Minibinder variants against uroporphyrinogen III synthase domain-containing protein

The target is the tetrapyrrole biosynthesis uroporphyrinogen III synthase domain-containing protein from a Dehalococcoidia bacterium.

Target sequence: MLRVILVAGPQDDQLETVAEALASTPLTAVYMPRSMMPAAQAIADRHTMRATPSDQLYAGATAIDVVRGLAEHEEGTVAIVAAPSVVREVIVHALDAPVPPERLALEPGSIAEVEVRTDAPWTVNRINDACHLA

Starting binder sequence: MKIDFEPGKTIEIPVEHPNDVYKNLLLNDFTITFVGENVFVAKSPDEKLLIKYEIIGDTLRLEIHEA

A model of the two together, with the target as the first chain:
Amino acid sequence: MLRVILVAGPQDDQLETVAEALASTPLTAVYMPRSMMPAAQAIADRHTMRATPSDQLYAGATAIDVVRGLAEHEEGTVAIVAAPSVVREVIVHALDAPVPPERLALEPGSIAEVEVRTDAPWTVNRINDACHLA
Amino acid sequence: MKIDFEPGKTIEIPVEHPNDVYKNLLLNDFTITFVGENVFVAKSPDEKLLIKYEIIGDTLRLEIHEA
Repeated sequence: MLRVILVAGPQDDQLETVAEALASTPLTAVYMPRSMMPAAQAIADRHTMRATPSDQLYAGATAIDVVRGLAEHEEGTVAIVAAPSVVREVIVHALDAPVPPERLALEPGSIAEVEVRTDAPWTVNRINDACHLA
Repeated sequence: MKIDFEPGKTIEIPVEHPNDVYKNLLLNDFTITFVGENVFVAKSPDEKLLIKYEIIGDTLRLEIHEA
């Protein structure tokens, strides 16, 4: 089982606030599409690591494939920074329900959390957690 | 299934998976605006609700509050 922290693409003035919100969460890796590198590296710096780019994270369908592939080879907790539309598609896939993505409110810089399994249904633990942005 | 989400009420319904909480709300035309530990916030055009939930075996217990 892999815990995936999904960070909806933060605005430039939210980078340090988001990084601080995740500073006490043990992370084994941080992933992002290259356009999100500053946000992802701000998080990774608090964990003394380098963020790992993956351009498959630009689109929801390929992002779902990335998440599934990570769960086959990794355990613990990872962070993924991606556009809000990509984060929505991952959450909708985890819910396995006929839900249009706009039925999920997501603020820039908000945190979602999914438990990803290779041979069992995924569990959604958080959606649109913006307590750190208040 | 249609559930009447009235503030002040406690509702018990069957569930098989934790995600069924979110599915039941969405089937009742709510937008999910927040999900956290044992609580979520949802809205419709007429109201905003804070809903505390607990899964007891195969039963979902919802406590409906006006947010």

All structures and outcomes here are computed predictions, and none is a laboratory measurement.

The first variant is p.Thr33Ser + p.Phe34Gln, in the binder's second strand. Thr33 touches target Ala105 and hydrogen-bonds through its backbone to target Asn128, while Phe34 rests against target Asp129. The modelled interaction gets weaker, and the starting design remains the incumbent. The variant has no reliable placement, perhaps because the strand loses nonpolar surface.

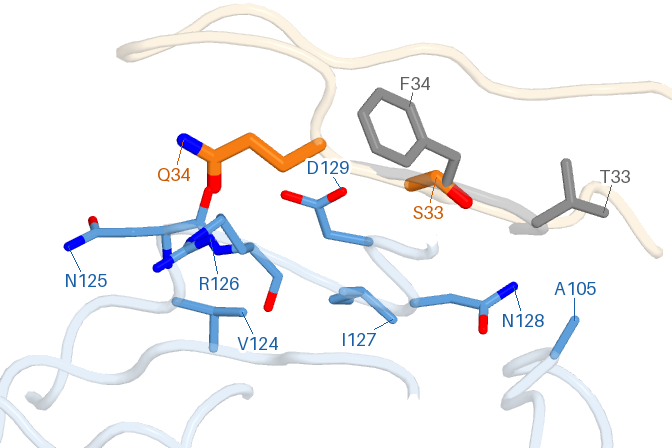
p.Thr33Ser + p.Phe34Gln laid onto the earlier pose near target Ala105, Asn128 and Asp129, with old side chains gray, new ones orange and target residues blue. Each close-up shows one of several predicted models, with close polar atoms joined by dashes; the description keeps to bonds found in a majority of the models.

Next is p.Leu26Tyr + p.Asp29Ser + p.Ile32Met + p.Val35Leu. Leu26 contacts target Val99 and Arg103, and Asp29 grazes that arginine. Ile32 pairs its backbone with target Arg103 and Ala105, as Val35 does with target Ile127. The variant is predicted to bind more weakly and is dropped. Its position is uncertain, though the larger side chains may crowd the backbone pairing.

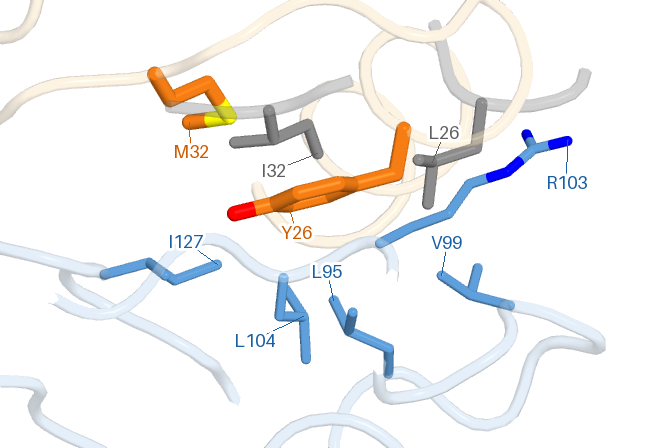
p.Leu26Tyr and p.Ile32Met beside target Val99, Arg103 and Leu104.

In p.Thr10Ile + p.Pro18Lys + p.Tyr22Phe + p.Tyr53Met, two swaps lie in the binder's helix. Pro18 brushes target Thr123, and Tyr22 touches target Leu95 and Val124, hydrogen-bonding to the latter's backbone. Thr10 and Tyr53 have no stable target contact. The modelled interaction gets stronger, making this the incumbent. The binder shifts: Lys18 bonds to the target Val124 backbone, and Phe22 lies against target Leu95 and Ile127. The helix gains contacts with target Asp96, Val99 and Leu104, while several with Arg103 disappear. Losing the hydroxyl may let the ring settle among nonpolar side chains, but no swap can be credited alone.

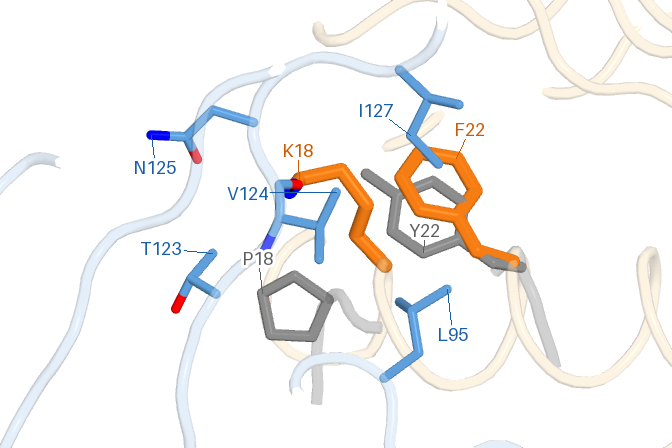
p.Pro18Lys and p.Tyr22Phe with target Leu95, Val124 and Ile127.

The swap p.Leu27Val shortens a helix residue that touches target Pro98 and Val99. It is predicted to boost binding and is carried forward. Val27 keeps only the proline contact, but binder Lys23 now leans on target Asp96, and the Leu26 backbone regains a hydrogen bond to target Arg103. The smaller side chain may seat the helix better against this target loop.

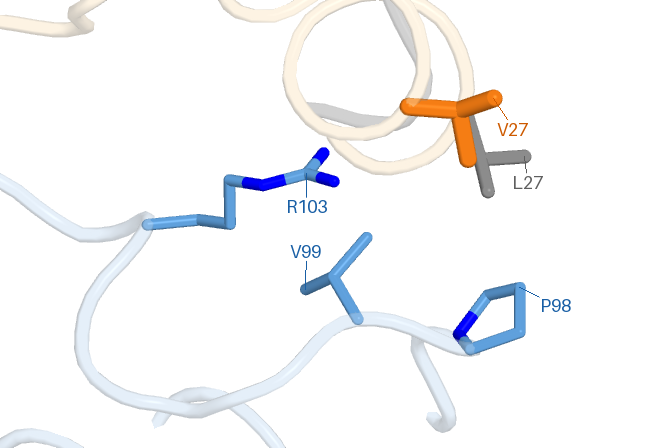
p.Leu27Val beside target Pro98, Val99 and Arg103.

Near the binder's N terminus, p.Lys2Arg replaces a residue with no lasting target contact. The modelled interaction gets much weaker, so Lys2 stays. Arg2 makes no stable contact either, while the Leu26 bond to target Arg103 and the Thr31 contact with target Ala105 are lost. Nothing local explains so large an effect.

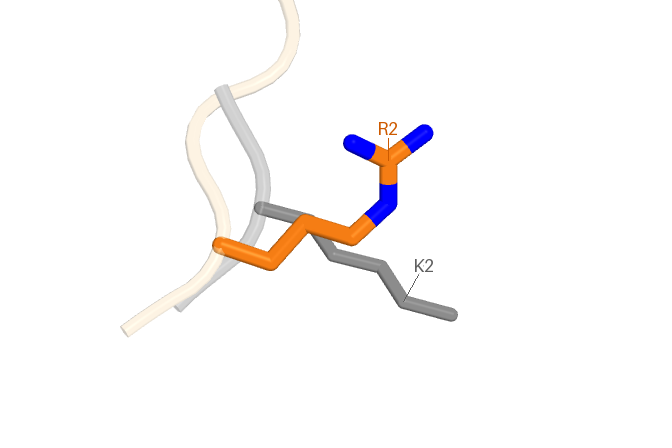
p.Lys2Arg, with no target residue close enough to draw.

With p.Val27Glu, the helix residue resting on target Pro98 becomes acidic. This variant is predicted to bind far more weakly, and the incumbent keeps valine. No dependable pose emerges. A carboxylate is probably a poor partner for the nonpolar patch at target Pro98 and Val99, which accepts both leucine and valine.

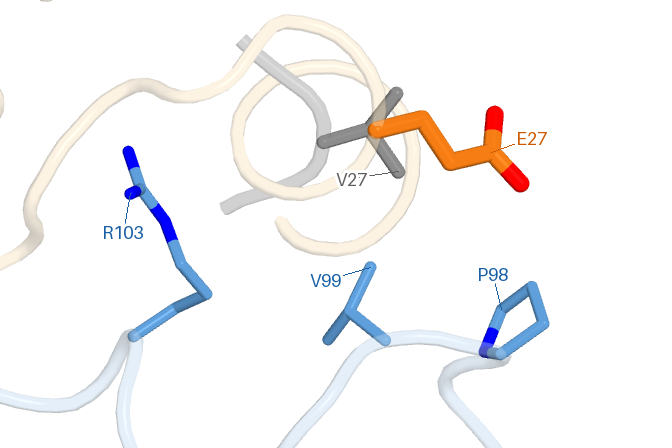
p.Val27Glu near target Pro98, Val99 and Arg103.

The following variant combines p.Asn19Tyr + p.Phe22Leu + p.Ile32Val + p.Phe40Leu. Asn19 hydrogen-bonds to the backbone of target Trp122 and Val124. Phe22 touches target Leu95 and Ile127, Ile32 also meets that isoleucine, and Phe40, in the third strand, lies against target Asn125 and Arg126. Together the swaps are predicted to diminish binding sharply and are discarded. The binder cannot be placed reliably, plausibly because it gives up the asparagine's bonds while three hydrophobic side chains shrink.

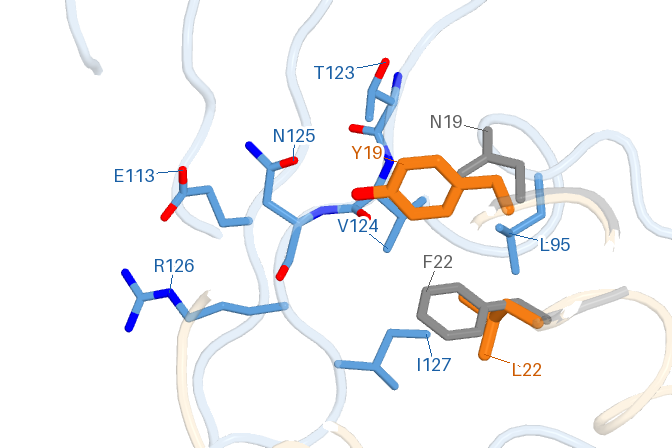
p.Asn19Tyr and p.Phe22Leu laid onto the earlier pose near target Leu95, Val124 and Ile127.

Then comes p.Lys18Glu + p.Phe22Leu + p.Phe34His + p.Val35Met. Lys18 bonds to the target Val124 backbone, Phe22 covers target Leu95 and Ile127, and Val35 skims target Cys131. Phe34 touches target Arg126 and Asp129 and pairs its backbone with target Ile127. The modelled interaction gets far weaker, and the incumbent stands. The new contacts are uncertain; the charge reversal or the loss of either phenyl ring could contribute.

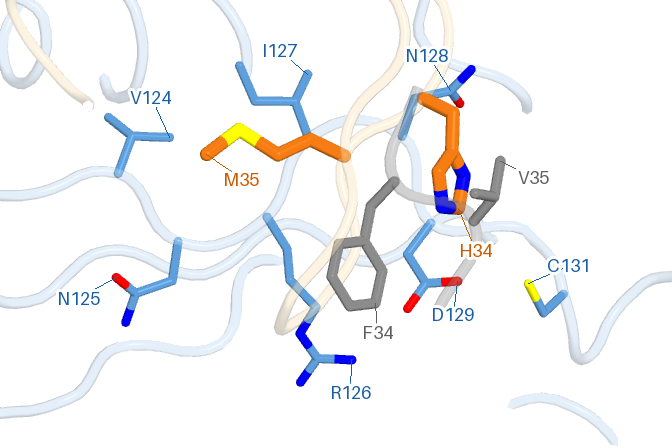
p.Phe34His and p.Val35Met with target Arg126, Ile127, Asp129 and Cys131.

In the binder's fifth strand, p.Glu66Lys reverses the charge of a residue with no persistent target contact. Predicted binding is about unchanged, and Glu66 is retained. Lys66 also stays off the target, which may explain the tolerance. The Leu26 backbone bond to target Arg103 disappears, suggesting that this bond is dispensable.

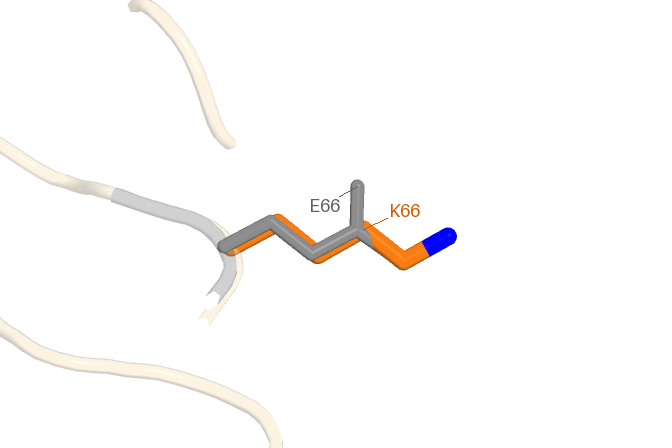
p.Glu66Lys, with no target residue within drawing range.

The pair p.Thr31Met + p.Thr33Tyr alters the second strand, where Thr31 touches target Ala105 and Thr33 hydrogen-bonds to target Asn128. It is predicted to diminish binding greatly, so both threonines stay. Met31 only grazes target Ala105, and Tyr33 only brushes target Ile127 and Asn128. Lys18 gains a bond to target Asn125, but Phe34 loses its backbone pairing with target Ile127 and Phe40 leaves target Arg126. Compact, strand-favoring threonines probably let the backbones approach more closely.

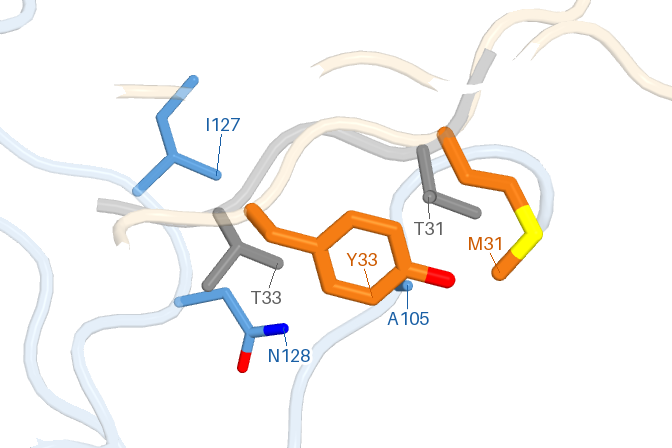
p.Thr31Met + p.Thr33Tyr beside target Ala105, Ile127 and Asn128.

The swap p.Phe30Tyr adds a hydroxyl to a binder loop residue that has no stable target contact in the incumbent. The variant is predicted to bind more weakly and is set aside. Tyr30 makes no lasting contact either, so the interface offers no explanation.

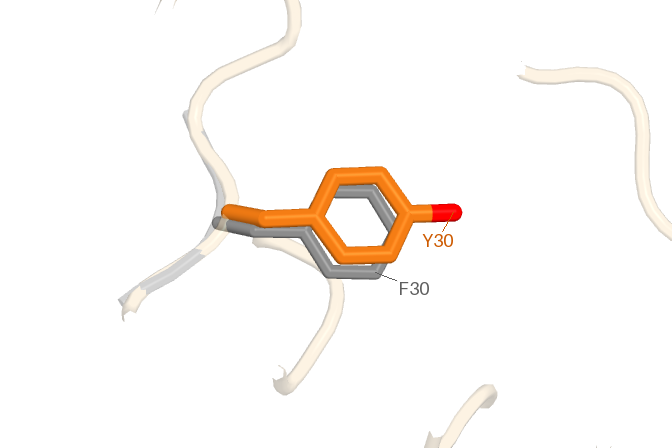
p.Phe30Tyr, with no target residue near enough to show.

Back in the helix, p.Asn19Met + p.Phe22Val changes two residues that touch target Leu95. Asn19 also bonds to target Trp122 and Val124, and Phe22 reaches target Ile127. The modelled interaction gets much weaker, and neither swap is kept. No pose is trustworthy. Methionine cannot reproduce the amide's hydrogen bonds, and valine may be too short to replace the ring.

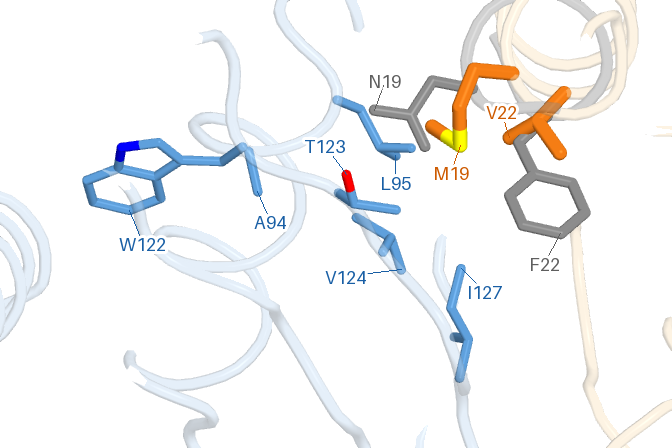
p.Asn19Met + p.Phe22Val with target Leu95, Trp122, Val124 and Ile127.

Now p.Asn19Tyr appears alone, replacing the amide that sits on target Leu95 and bonds to the backbone of target Trp122 and Val124. It is predicted to diminish binding severely, so Asn19 stays. This swap by itself leaves the binder without a reliable placement. The site likely needs a short polar group, and tyrosine carries its hydroxyl too far out to substitute.

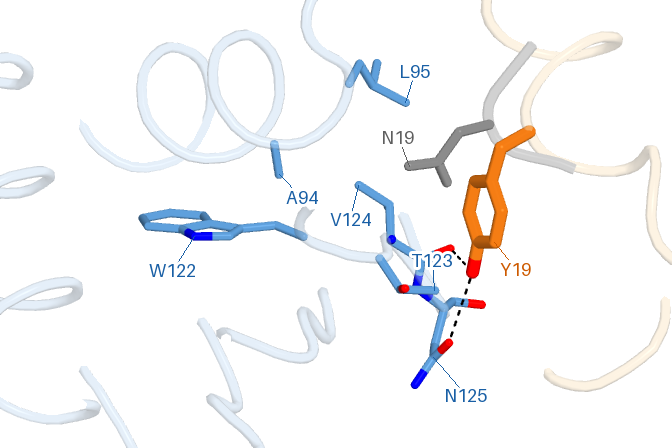
p.Asn19Tyr near target Ala94, Leu95, Trp122 and Val124.

The variant p.Asn19Thr + p.Phe22Tyr + p.Leu26Lys + p.Phe34Tyr spans helix and strand. Asn19 and Phe22 share target Leu95, Leu26 lies against target Val99 and Leu104, and Phe34 meets target Arg126 and Asp129. It is predicted to bind far more weakly, leaving the incumbent in place. Its contacts are unresolved. Threonine may fall short of the target backbone, and lysine brings charge to a hydrophobic patch, but these effects cannot be separated.

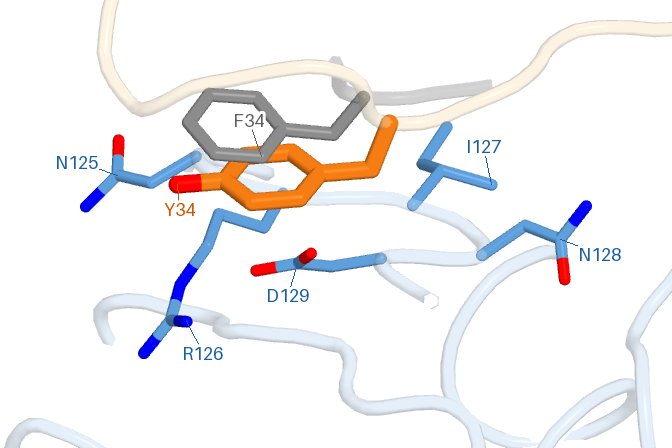
p.Phe34Tyr laid onto the earlier pose beside target Arg126, Ile127 and Asp129.

Two binder loop residues change in p.His17Tyr + p.Asp46Glu, and neither has a stable target contact beforehand. The variant is predicted to bind much more tightly and becomes the incumbent. Tyr17 and Glu46 also stay off the target. However, Phe34 gains packing against target Ile127 and a backbone bond with target Asn128, and Lys18 moves its bond from target Val124 to Asn125. Lys23 loses its packing against target Asp96, and Leu26 its bond to target Arg103. The benefit seems indirect, perhaps through better strand pairing, and cannot be assigned to either swap.

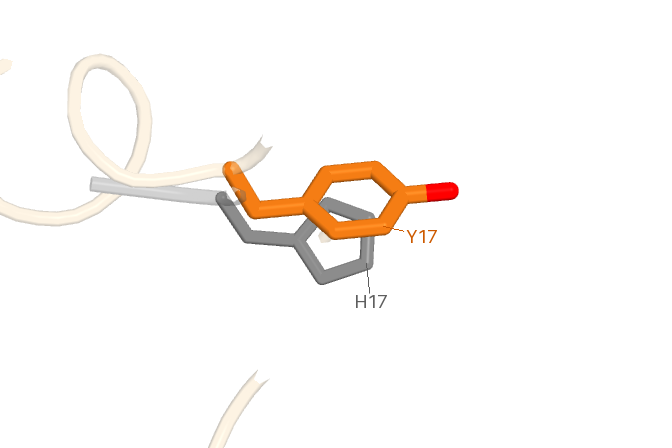
p.His17Tyr, with no target residue close enough to appear.

In p.Leu26Phe + p.Phe30Trp, both side chains grow. Leu26 touches target Val99 and Leu104, and the Phe30 backbone now bonds to target Arg103. The modelled interaction gets far weaker, and the incumbent holds. The variant finds no dependable pose. Extra bulk may fit poorly here, consistent with the earlier variants carrying tyrosine at either position.

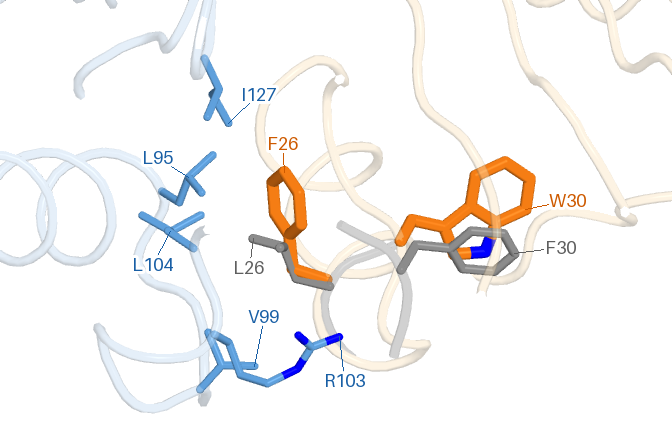
p.Leu26Phe + p.Phe30Trp laid onto the earlier pose near target Val99, Arg103 and Leu104.

Next, p.Val27Leu + p.Asp29Gly changes the valine on target Pro98 and the loop aspartate that forms a salt bridge and a backbone hydrogen bond with target Arg103. The modelled interaction stays about the same, so the incumbent is kept. Leu27 reaches both target Pro98 and Val99, while Gly29 hardly meets the arginine. Phe34 adds a backbone bond with target Ala130, and Lys23 loses its bond to target Asp96. Gains may offset losses, or the salt bridge may contribute little.

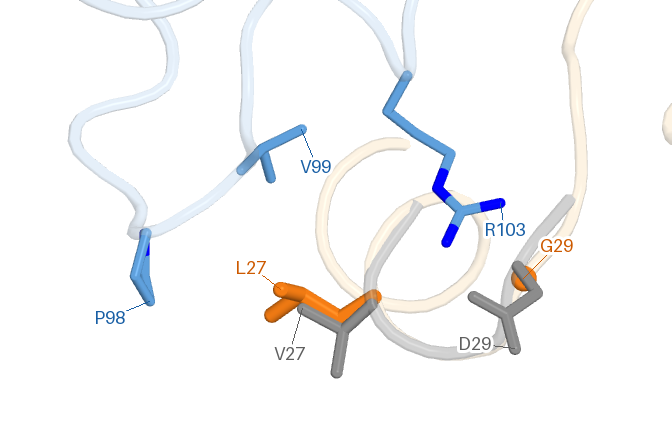
p.Val27Leu + p.Asp29Gly with target Pro98, Val99 and Arg103.

The swap p.Lys18Leu replaces the helix residue that hydrogen-bonds to target Asn125. It is predicted to diminish binding and is not adopted. Leu18 only skims target Thr123, Val124 and Asn125. Phe22 picks up target Asn125 and Phe34 target Ala130, but Val27 leaves target Pro98, and Lys23 moves its bond from target Asp96 to Leu95. This polar edge of the target likely prefers a hydrogen-bond donor.

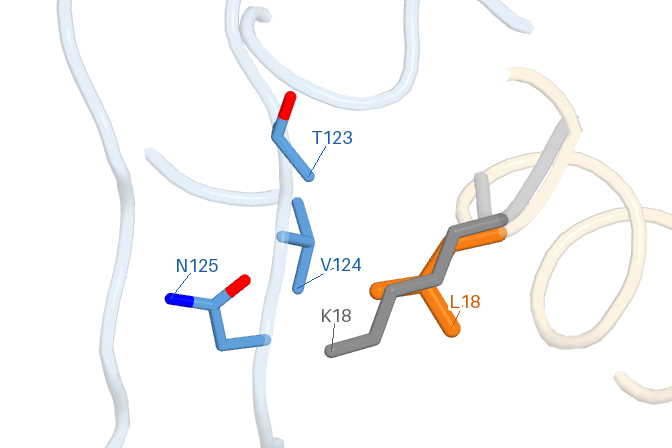
p.Lys18Leu beside target Thr123, Val124 and Asn125.

The best design overall carries p.Thr10Ile + p.His17Tyr + p.Pro18Lys + p.Tyr22Phe + p.Leu27Val + p.Asp46Glu + p.Tyr53Met. It is predicted to bind much more tightly than the start, and its interface is modelled with confidence.

Final binder sequence: MKIDFEPGKIIEIPVEYKNDVFKNLLVNDFTITFVGENVFVAKSPEEKLLIKMEIIGDTLRLEIHEA

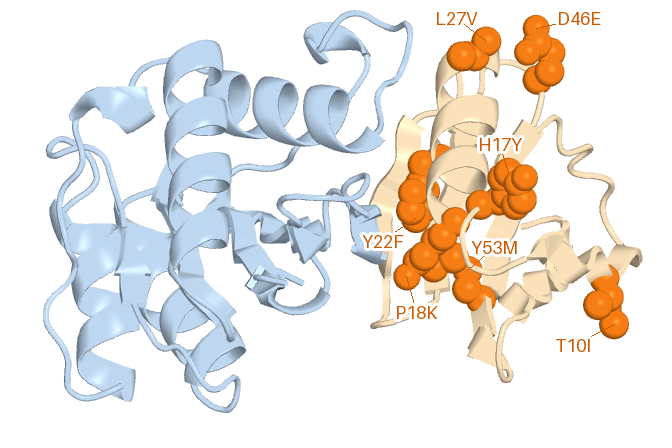
The whole final complex, with the target pale blue, the binder pale orange and side chains that differ from the start as orange spheres.

Against this target, the predictions favor a helix that combines hydrogen bonds with closely fitted nonpolar side chains. Binder Asn19 bonds to the backbone of target Ala94, Trp122 and Val124, and every variant replacing it fares much worse. Lys18 offers a donor to target Asn125, and Lys23 another to the target Asp96 backbone. The favored nonpolar set is Phe22 on target Leu95, Val124 and Ile127, Leu26 on target Val99 and Leu104, and a modest aliphatic residue such as Val27 on target Pro98.

The predictions also favor a second strand that lies close to the target, with compact Thr31 and Thr33 at target Ala105 and Asn128, and hydrophobic Ile32 and Phe34 on target Ile127. The Phe34 backbone pairs with target Ile127 and Asn128. Support for these strand residues, and for positions 22 and 26, comes from combined swaps. The Asp29 salt bridge to target Arg103 appears negotiable. The models disfavor acid at binder position 27, leucine at 18, smaller side chains at 22 and added bulk at 26, 30, 31 or 33. Even conservative swaps outside the interface need checking, since they can move predicted binding substantially in either direction.